Designing an antibody Fv against Clostridium FliT

The site on the Clostridium flagellar protein FliT posed a problem of mixed chemistry. Its helices displayed a stretch rich in aspartate and glutamate beside a stretch rich in lysine and arginine, with a few nonpolar side chains among them. Charged groups are well solvated, so a binder covering such a surface has to compensate for the water it displaces.

Target sequence: MDLKTYLEEFRDITLDTIDAFKKEEYELGDKLLDKRRKTIGRIEEIEYTIEEFRALDGEFQLRDLNKELEYTIEKERQKIRKELDEINLRRNTNNGYNTQNKSVIFSRKI

Starting Fv: VH: EVTLKESGPALVKPTQTLTLTCTFSGFSLSEARNRVGWIRQPPGKALEWLANIRSRDSKAYNPSLKNRLTISKDTSKNQVVLTMTNMDPVDTATYYCARYPYQTFDVWGQGTMVTVSS VL: DIQMTQSPSSLSASVGDRVTITCLASEDISDFVAWYQQKPGKAPKLLIYAANILQSGVPSRFSGSGSGTDYTLTISSLQPEDFATYYCQQGLDFPLTFGGGTKVEIK

Folding the sequences together gives this model.
Amino acid sequence: MDLKTYLEEFRDITLDTIDAFKKEEYELGDKLLDKRRKTIGRIEEIEYTIEEFRALDGEFQLRDLNKELEYTIEKERQKIRKELDEINLRRNTNNGYNTQNKSVIFSRKI
Amino acid sequence: EVTLKESGPALVKPTQTLTLTCTFSGFSLSEARNRVGWIRQPPGKALEWLANIRSRDSKAYNPSLKNRLTISKDTSKNQVVLTMTNMDPVDTATYYCARYPYQTFDVWGQGTMVTVSS
Amino acid sequence: DIQMTQSPSSLSASVGDRVTITCLASEDISDFVAWYQQKPGKAPKLLIYAANILQSGVPSRFSGSGSGTDYTLTISSLQPEDFATYYCQQGLDFPLTFGGGTKVEIK
């Protein structure tokens, strides 16, 4: 696969990741982050010139998409934090706290 | 609601070019996340992915079919077209088009059977 | 290319049985596996995506599990309408590839 094909795939995965987090599909979003990482690995194995990369990066607006993803993740992390704080305030039991899918996003740093 | 339908010839002679059209409704390829793919299934055999296309004309092809495949779209008509050159009897299969978010084919057409025979 | 080795190729089971179908990927696919059901003469139908996420409208007796290279589709209580062939598919990298299929026959 050539550089253009993988950069288009990276752009598509980034859009899919943003969409998953906005829809509160956090487990899927985390899996898409892993796929995104693997796609970066594929790109790093390709021989290309700096001019080739800059042309495609500008065409696909990858920097702007990365910023939107970072913003989306931080916004959802804050939302989950607020929900966890509310749950803790309501509970007065000695049982452990169970926060399954939401804790995956909370524990990750992007 | 979301539907796809394949159309094209049921019979093709060896060496000819196959052209299949996928007509869909309930979604648009102008939306960035929507993609359409082609998959085939020889009688009694497993599924084989052929090609995908999305809104910005990004395309991916099964490398085992090398330069035999071309995929294109007409967004205004909600159509995707697959062209496959140099048909051979081993290409006899049911051909499906499907919508695919997240590399997963969530809605499929009914399929069209293509027989390659003299 | 990522190969998907599906097993068993066929099985017979009774209504109410727990059925398990496995897929082994040739490399880590990061949970990007989908499971499809196909009845004779029909197109495939998506059951599970992302290893364990149930597609809308699919009965809860279907579930997916696994990680890394090893993935499983489970039918907790087989129903007569579950007689079909089942396929796994990896969606991590191109080319997209399918398992060889598992034909489930009712005794």

All structures and effects on binding described here were computed predictions, and none was measured. Numbering runs sequentially along each chain and follows no antibody scheme. Binder residues carry the prefix VH or VL, and residues without one belong to the target. Each variant was compared with the template, meaning the best design up to that point.

(1) VL F32W enlarged a CDR-L1 phenylalanine that lay against target K31, L32 and K35. The model suggested that the mutation raised affinity, and the variant became the template. Tryptophan kept all three contacts and added a hydrogen bond to the K31 backbone, while VH Y102 traded its hydrogen bond to D19 for one from its backbone to K35. The indole probably suited this patch because it offered both a broad nonpolar face and an NH donor.

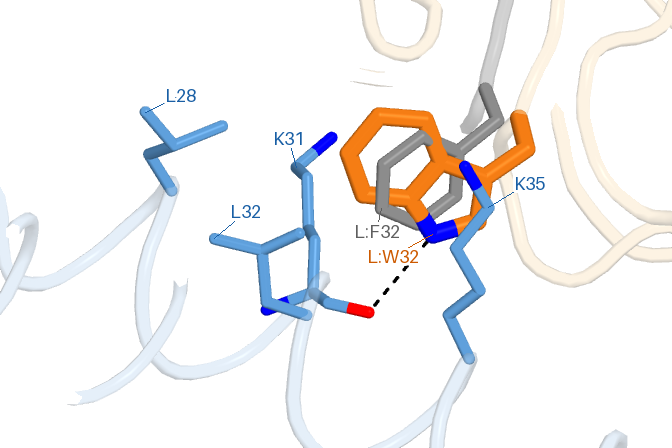
VL F32W with target L28, K31, L32 and K35, showing the old side chain in gray, the new one in orange and target residues in blue. Here and below, any dashes link polar atoms that lie close in one sampled model; the discussion ignores those that don't recur across predictions.

(2) VH Y102F removed the hydroxyl from a CDR-H3 tyrosine that touched D16, L28 and L32 and bonded to K35 through its backbone. Modelled in complex with the target, the variant seemed no different as a binder, and the template was kept. Phenylalanine preserved the three packing contacts, although the backbone bond disappeared. The hydroxyl therefore appeared dispensable.

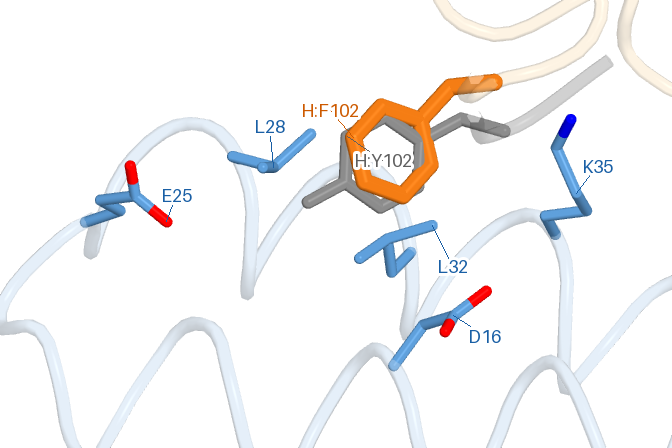
VH Y102F with target D16, E25, L28, L32 and K35.

(3) VH S58K put a long, positive side chain in place of a CDR-H2 serine that hydrogen-bonded to E8. On evaluation, the mutation hurt predicted binding and was dropped. Lysine formed a salt bridge with D12, but the E8 bond was lost, as was the bond from VL W32 to the K31 backbone. The new charge pair apparently did not repay the disturbance to existing contacts.

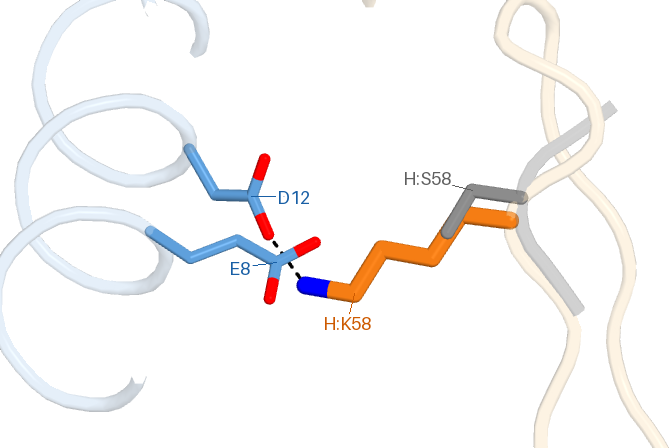
VH S58K with target E8 and D12, the old binder overlaid on the new pose.

(4) VL N52E introduced an acid where a CDR-L2 asparagine hydrogen-bonded to target E27 and K31. The model left affinity about where it was, so the template stood. Glutamate made no lasting contact with the target, while VH R33, VH R35 and VH R54 each gained a salt bridge. Either the asparagine's bonds were worth little, or changes elsewhere offset their loss.

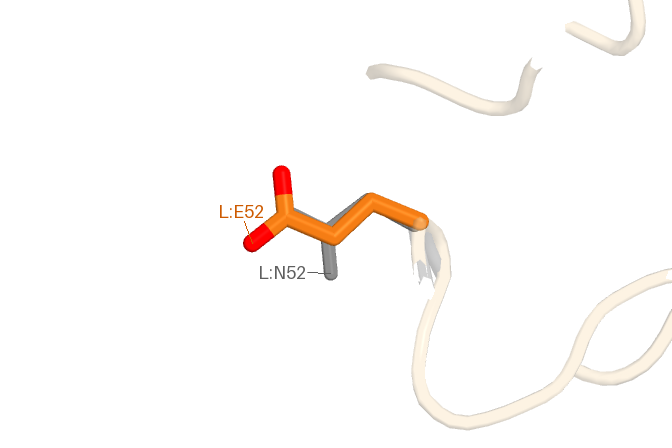
VL N52E, the old binder overlaid on the new pose, with no target residue near enough to draw.

(5) VL W32D replaced the tryptophan that covered K31, L32 and K35 and bonded to the K31 backbone. In the modelled complex this variant looked like a weaker binder, and tryptophan was retained. Aspartate touched K35 and formed a salt bridge with it, but lost K31 and L32. Lysine has a long hydrocarbon stem, and covering that kind of surface seemed more useful here than pairing with its charge.

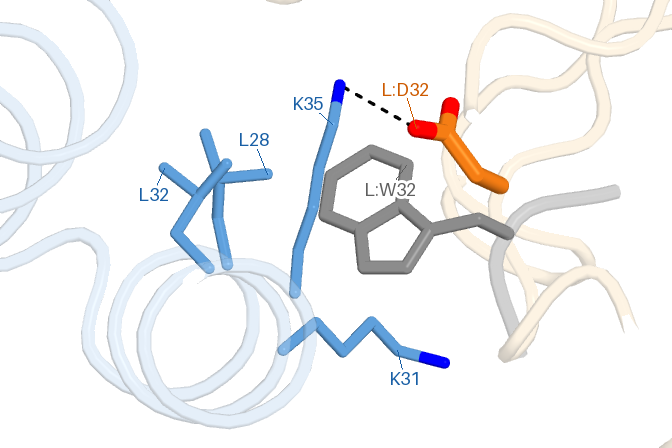
VL W32D with target L28, K31, L32 and K35.

(6) VL S30R lengthened a CDR-L1 serine that only grazed K38. The mutation was computed to hurt binding and was not kept. Arginine lay against D34 and formed a salt bridge with it, while VL D28 lost its bridge to K38 and VL F94 lost contact with T5. One possible cost was the placement of a bulky cation near the target's lysines.

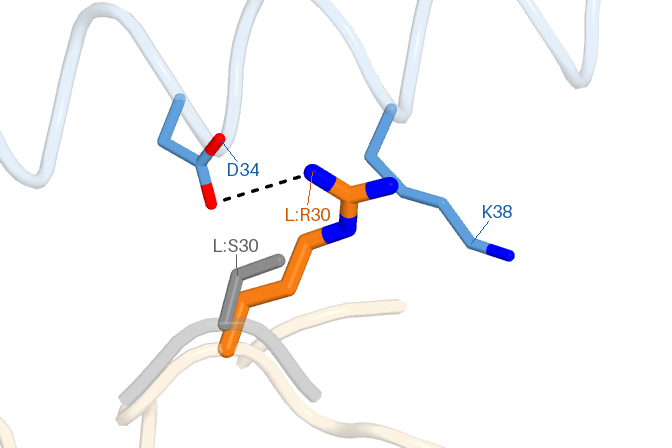
VL S30R with target D34 and K38.

(7) VL F94Y added a hydroxyl to the CDR-L3 ring that rested on M1, T5 and E9. Predicted affinity stayed much the same, and phenylalanine remained in the template. Tyrosine still touched M1 and E9, though no longer T5. Its hydroxyl found no hydrogen-bond partner on the target, which may explain the lack of benefit.

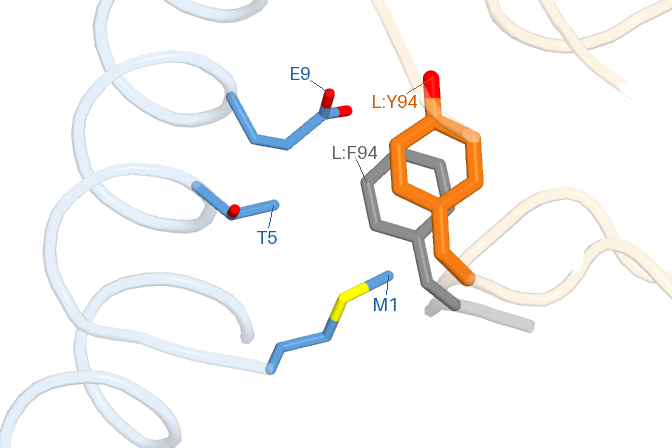
VL F94Y with target M1, T5 and E9.

(8) VL D31E extended by one methylene a CDR-L1 aspartate that formed a salt bridge with target K31. The modelled variant appeared to bind about as well as the template and was not adopted. Glutamate made the same bridge, suggesting that the flexible lysine could accommodate either length of acid.

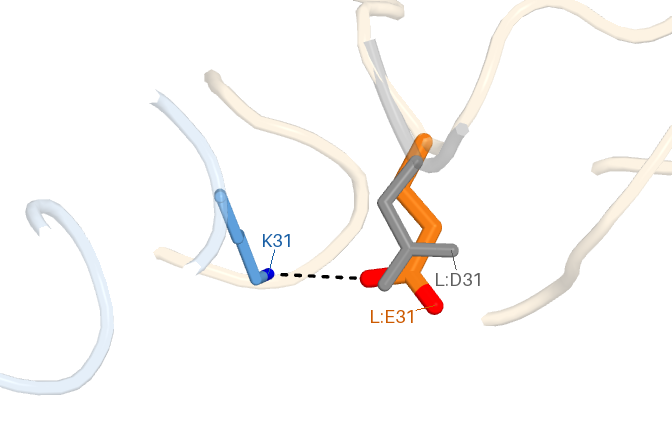
VL D31E with target K31.

(9) VH R33S shortened a CDR-H1 arginine that touched D19 and paired with its charge, but also sat near the positive K23. The mutation neither helped nor hurt computed binding, and arginine stayed. Serine had no stable contact with the target. Losing an attraction and a repulsion together may have cancelled out, or the position may have contributed little in this pose.

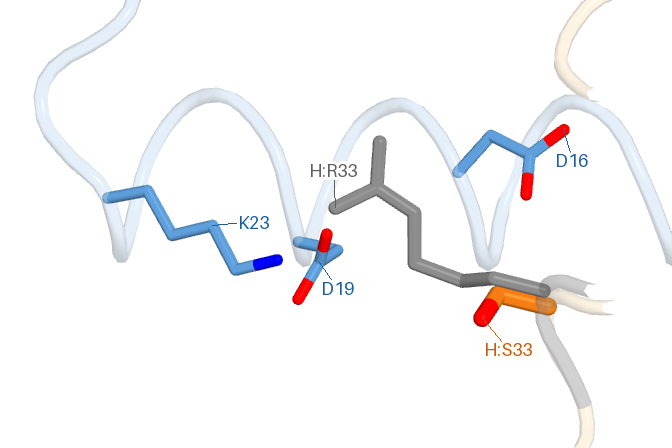
VH R33S with target D16, D19 and K23.

(10) VL D93R reversed the charge of a CDR-L3 aspartate that nestled against Y6 and R42, with a hydrogen bond to the first and a salt bridge to the second. The model suggested far lower affinity, and the variant was discarded. Arginine still touched R42, now setting like charges together, and the Y6 contacts vanished. The bridge from VL E27 to R42 and the bond from VH Q103 to E9 were also lost. Turning an attraction into a repulsion probably unsettled this whole polar cluster.

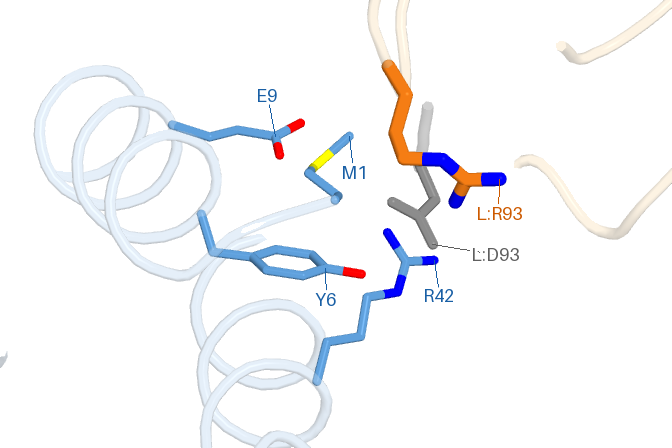
VL D93R with target M1, Y6, E9 and R42.

(11) VL D28Q substituted a neutral amide for the CDR-L1 aspartate that formed a salt bridge with K38. Modelled with the target, the variant seemed an equivalent binder, leaving the template unchanged. Glutamine held no persistent contact, and several VH contacts shifted. The K38 bridge thus appeared to be optional.

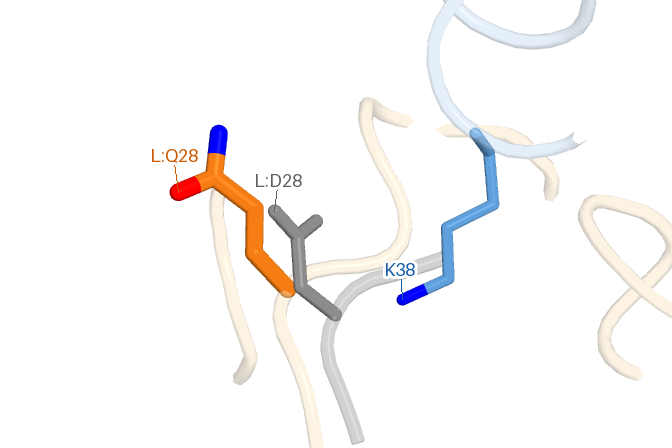
VL D28Q with target K38.

(12) VL D28W placed a large aromatic at the same position, again replacing the aspartate paired with K38. This mutation hurt predicted binding and was set aside. Tryptophan only brushed K38, which formed a bridge with VL E27 instead. Because glutamine had been tolerated, loss of the acid alone was an unlikely cause. A bulky ring with little to cover may have been the liability, though the contacts did not settle this.

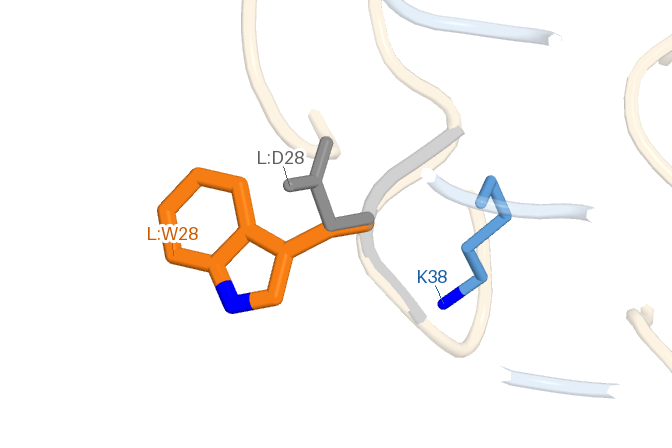
VL D28W with target K38.

(13) VL D31S removed the CDR-L1 carboxylate that paired with target K31. The model put affinity at about its previous level, and aspartate was kept. Serine did not engage the target in any sustained way. Taken with the glutamate variant, this implied that the salt bridge added little, as is common when water competes for both partners.

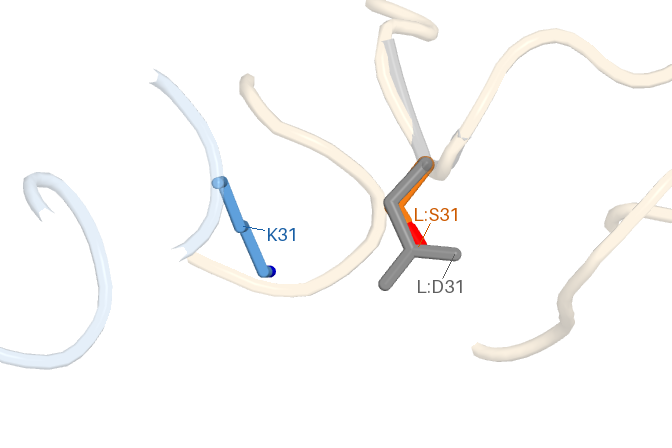
VL D31S with target K31.

(14) VH R54F put a nonpolar ring in place of a CDR-H2 arginine that formed salt bridges with E9 and D12 and lay against D12. In the modelled complex the variant appeared to be a far stronger binder, and it became the template, with VL W32 carried along. Phenylalanine settled against T5, E8 and E9, and the surrounding contacts reorganized. VH A32 reached R11, the VH R33 backbone bonded to D12, and VH R35 exchanged a bridge to D16 for one to E9. The ring probably covered the nonpolar parts of these helical side chains and let VH seat more closely, while VH R35 satisfied both acids that the old arginine had served.

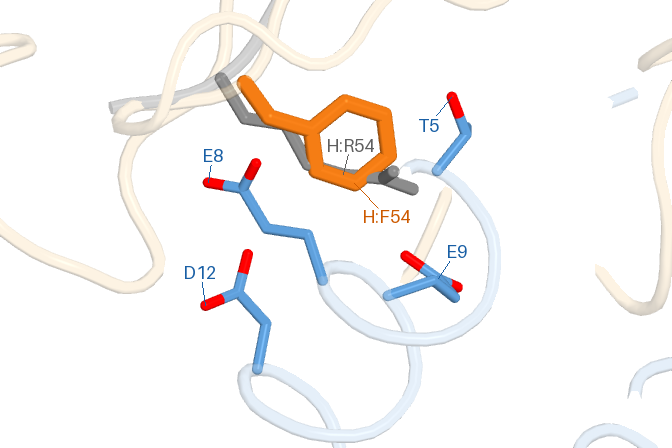
VH R54F with target T5, E8, E9 and D12, the old binder overlaid on the new pose.

(15) VH R56S trimmed a CDR-H2 arginine that, in the new template, touched E8, E59 and F60, formed a salt bridge with E59, and bonded through its backbone to K4 and E8. The mutation had no clear effect on predicted binding and was not carried forward. Serine kept both backbone bonds and the F60 contact, and added a side-chain hydrogen bond to E8. The E59 bridge seemed expendable.

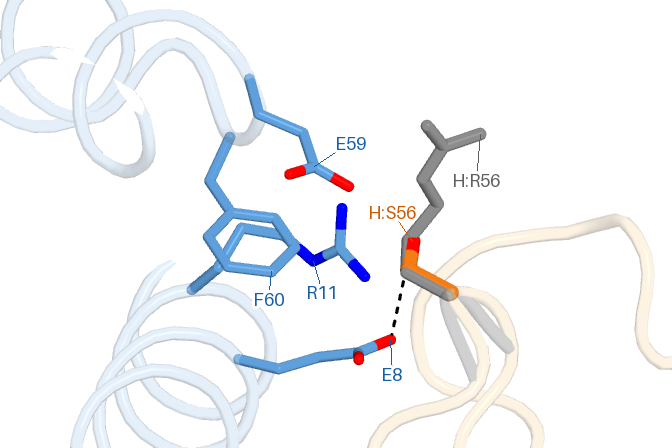
VH R56S with target E8, R11, E59 and F60.

(16) VH R56A cut the same arginine, with its side-chain contacts to E8, E59 and F60, back to a methyl group. The model again suggested unchanged affinity, and the template was retained. Alanine kept the backbone bonds to K4 and E8 and touched E8 and F60. Since arginine, serine and alanine fared alike, any contribution from this position probably came mainly from its backbone.

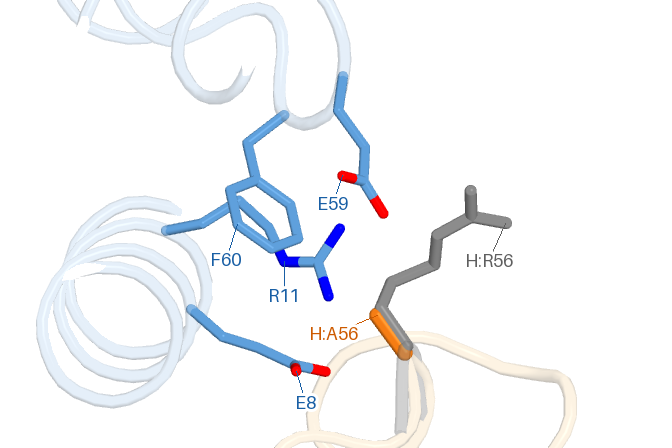
VH R56A with target E8, R11, E59 and F60.

The best design overall was variant 14, which combined VL F32W and VH R54F. It was predicted to bind far better than the starting Fv, and its interface was modelled with confidence.

Final Fv: VH: EVTLKESGPALVKPTQTLTLTCTFSGFSLSEARNRVGWIRQPPGKALEWLANIFSRDSKAYNPSLKNRLTISKDTSKNQVVLTMTNMDPVDTATYYCARYPYQTFDVWGQGTMVTVSS VL: DIQMTQSPSSLSASVGDRVTITCLASEDISDWVAWYQQKPGKAPKLLIYAANILQSGVPSRFSGSGSGTDYTLTISSLQPEDFATYYCQQGLDFPLTFGGGTKVEIK

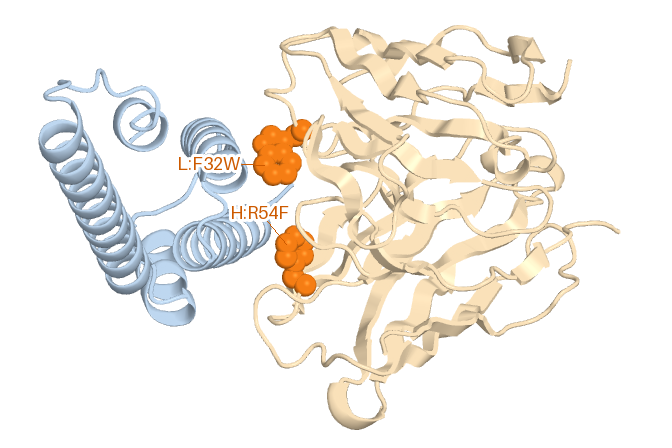
The final complex, with the target in pale blue, the binder in pale orange, and the side chains from VL F32W and VH R54F as orange spheres.

For all the charge on this site, the predictions favored aromatic side chains at two positions: phenylalanine at VH 54 against T5, E8 and E9, and tryptophan at VL 32 across K31, L32 and K35, with a hydrogen bond to the target backbone. They also favored keeping aspartate at VL 93, facing Y6 and R42, and a small hydrogen-bonding serine at VH 58, although each was compared with only one alternative. VL 31 and VH 56 each accepted two different substitutions, and single changes were tolerated at VH 33, VH 102, VL 52 and VL 94. Of these, only VH 56 was examined after VH R54F had reorganized the interface.

The predictions argued most strongly against a positive charge at VL 93. They also disfavored an acid in place of the VL 32 ring, a bulky aromatic at VL 28, and long cations at VH 58 and VL 30. Three mutated side chains made a new salt bridge and still lowered predicted binding, so a nearby opposite charge was a poor guide by itself. The modelled gains came with rings that lay against the helices and with the backbone hydrogen bonds that formed around them.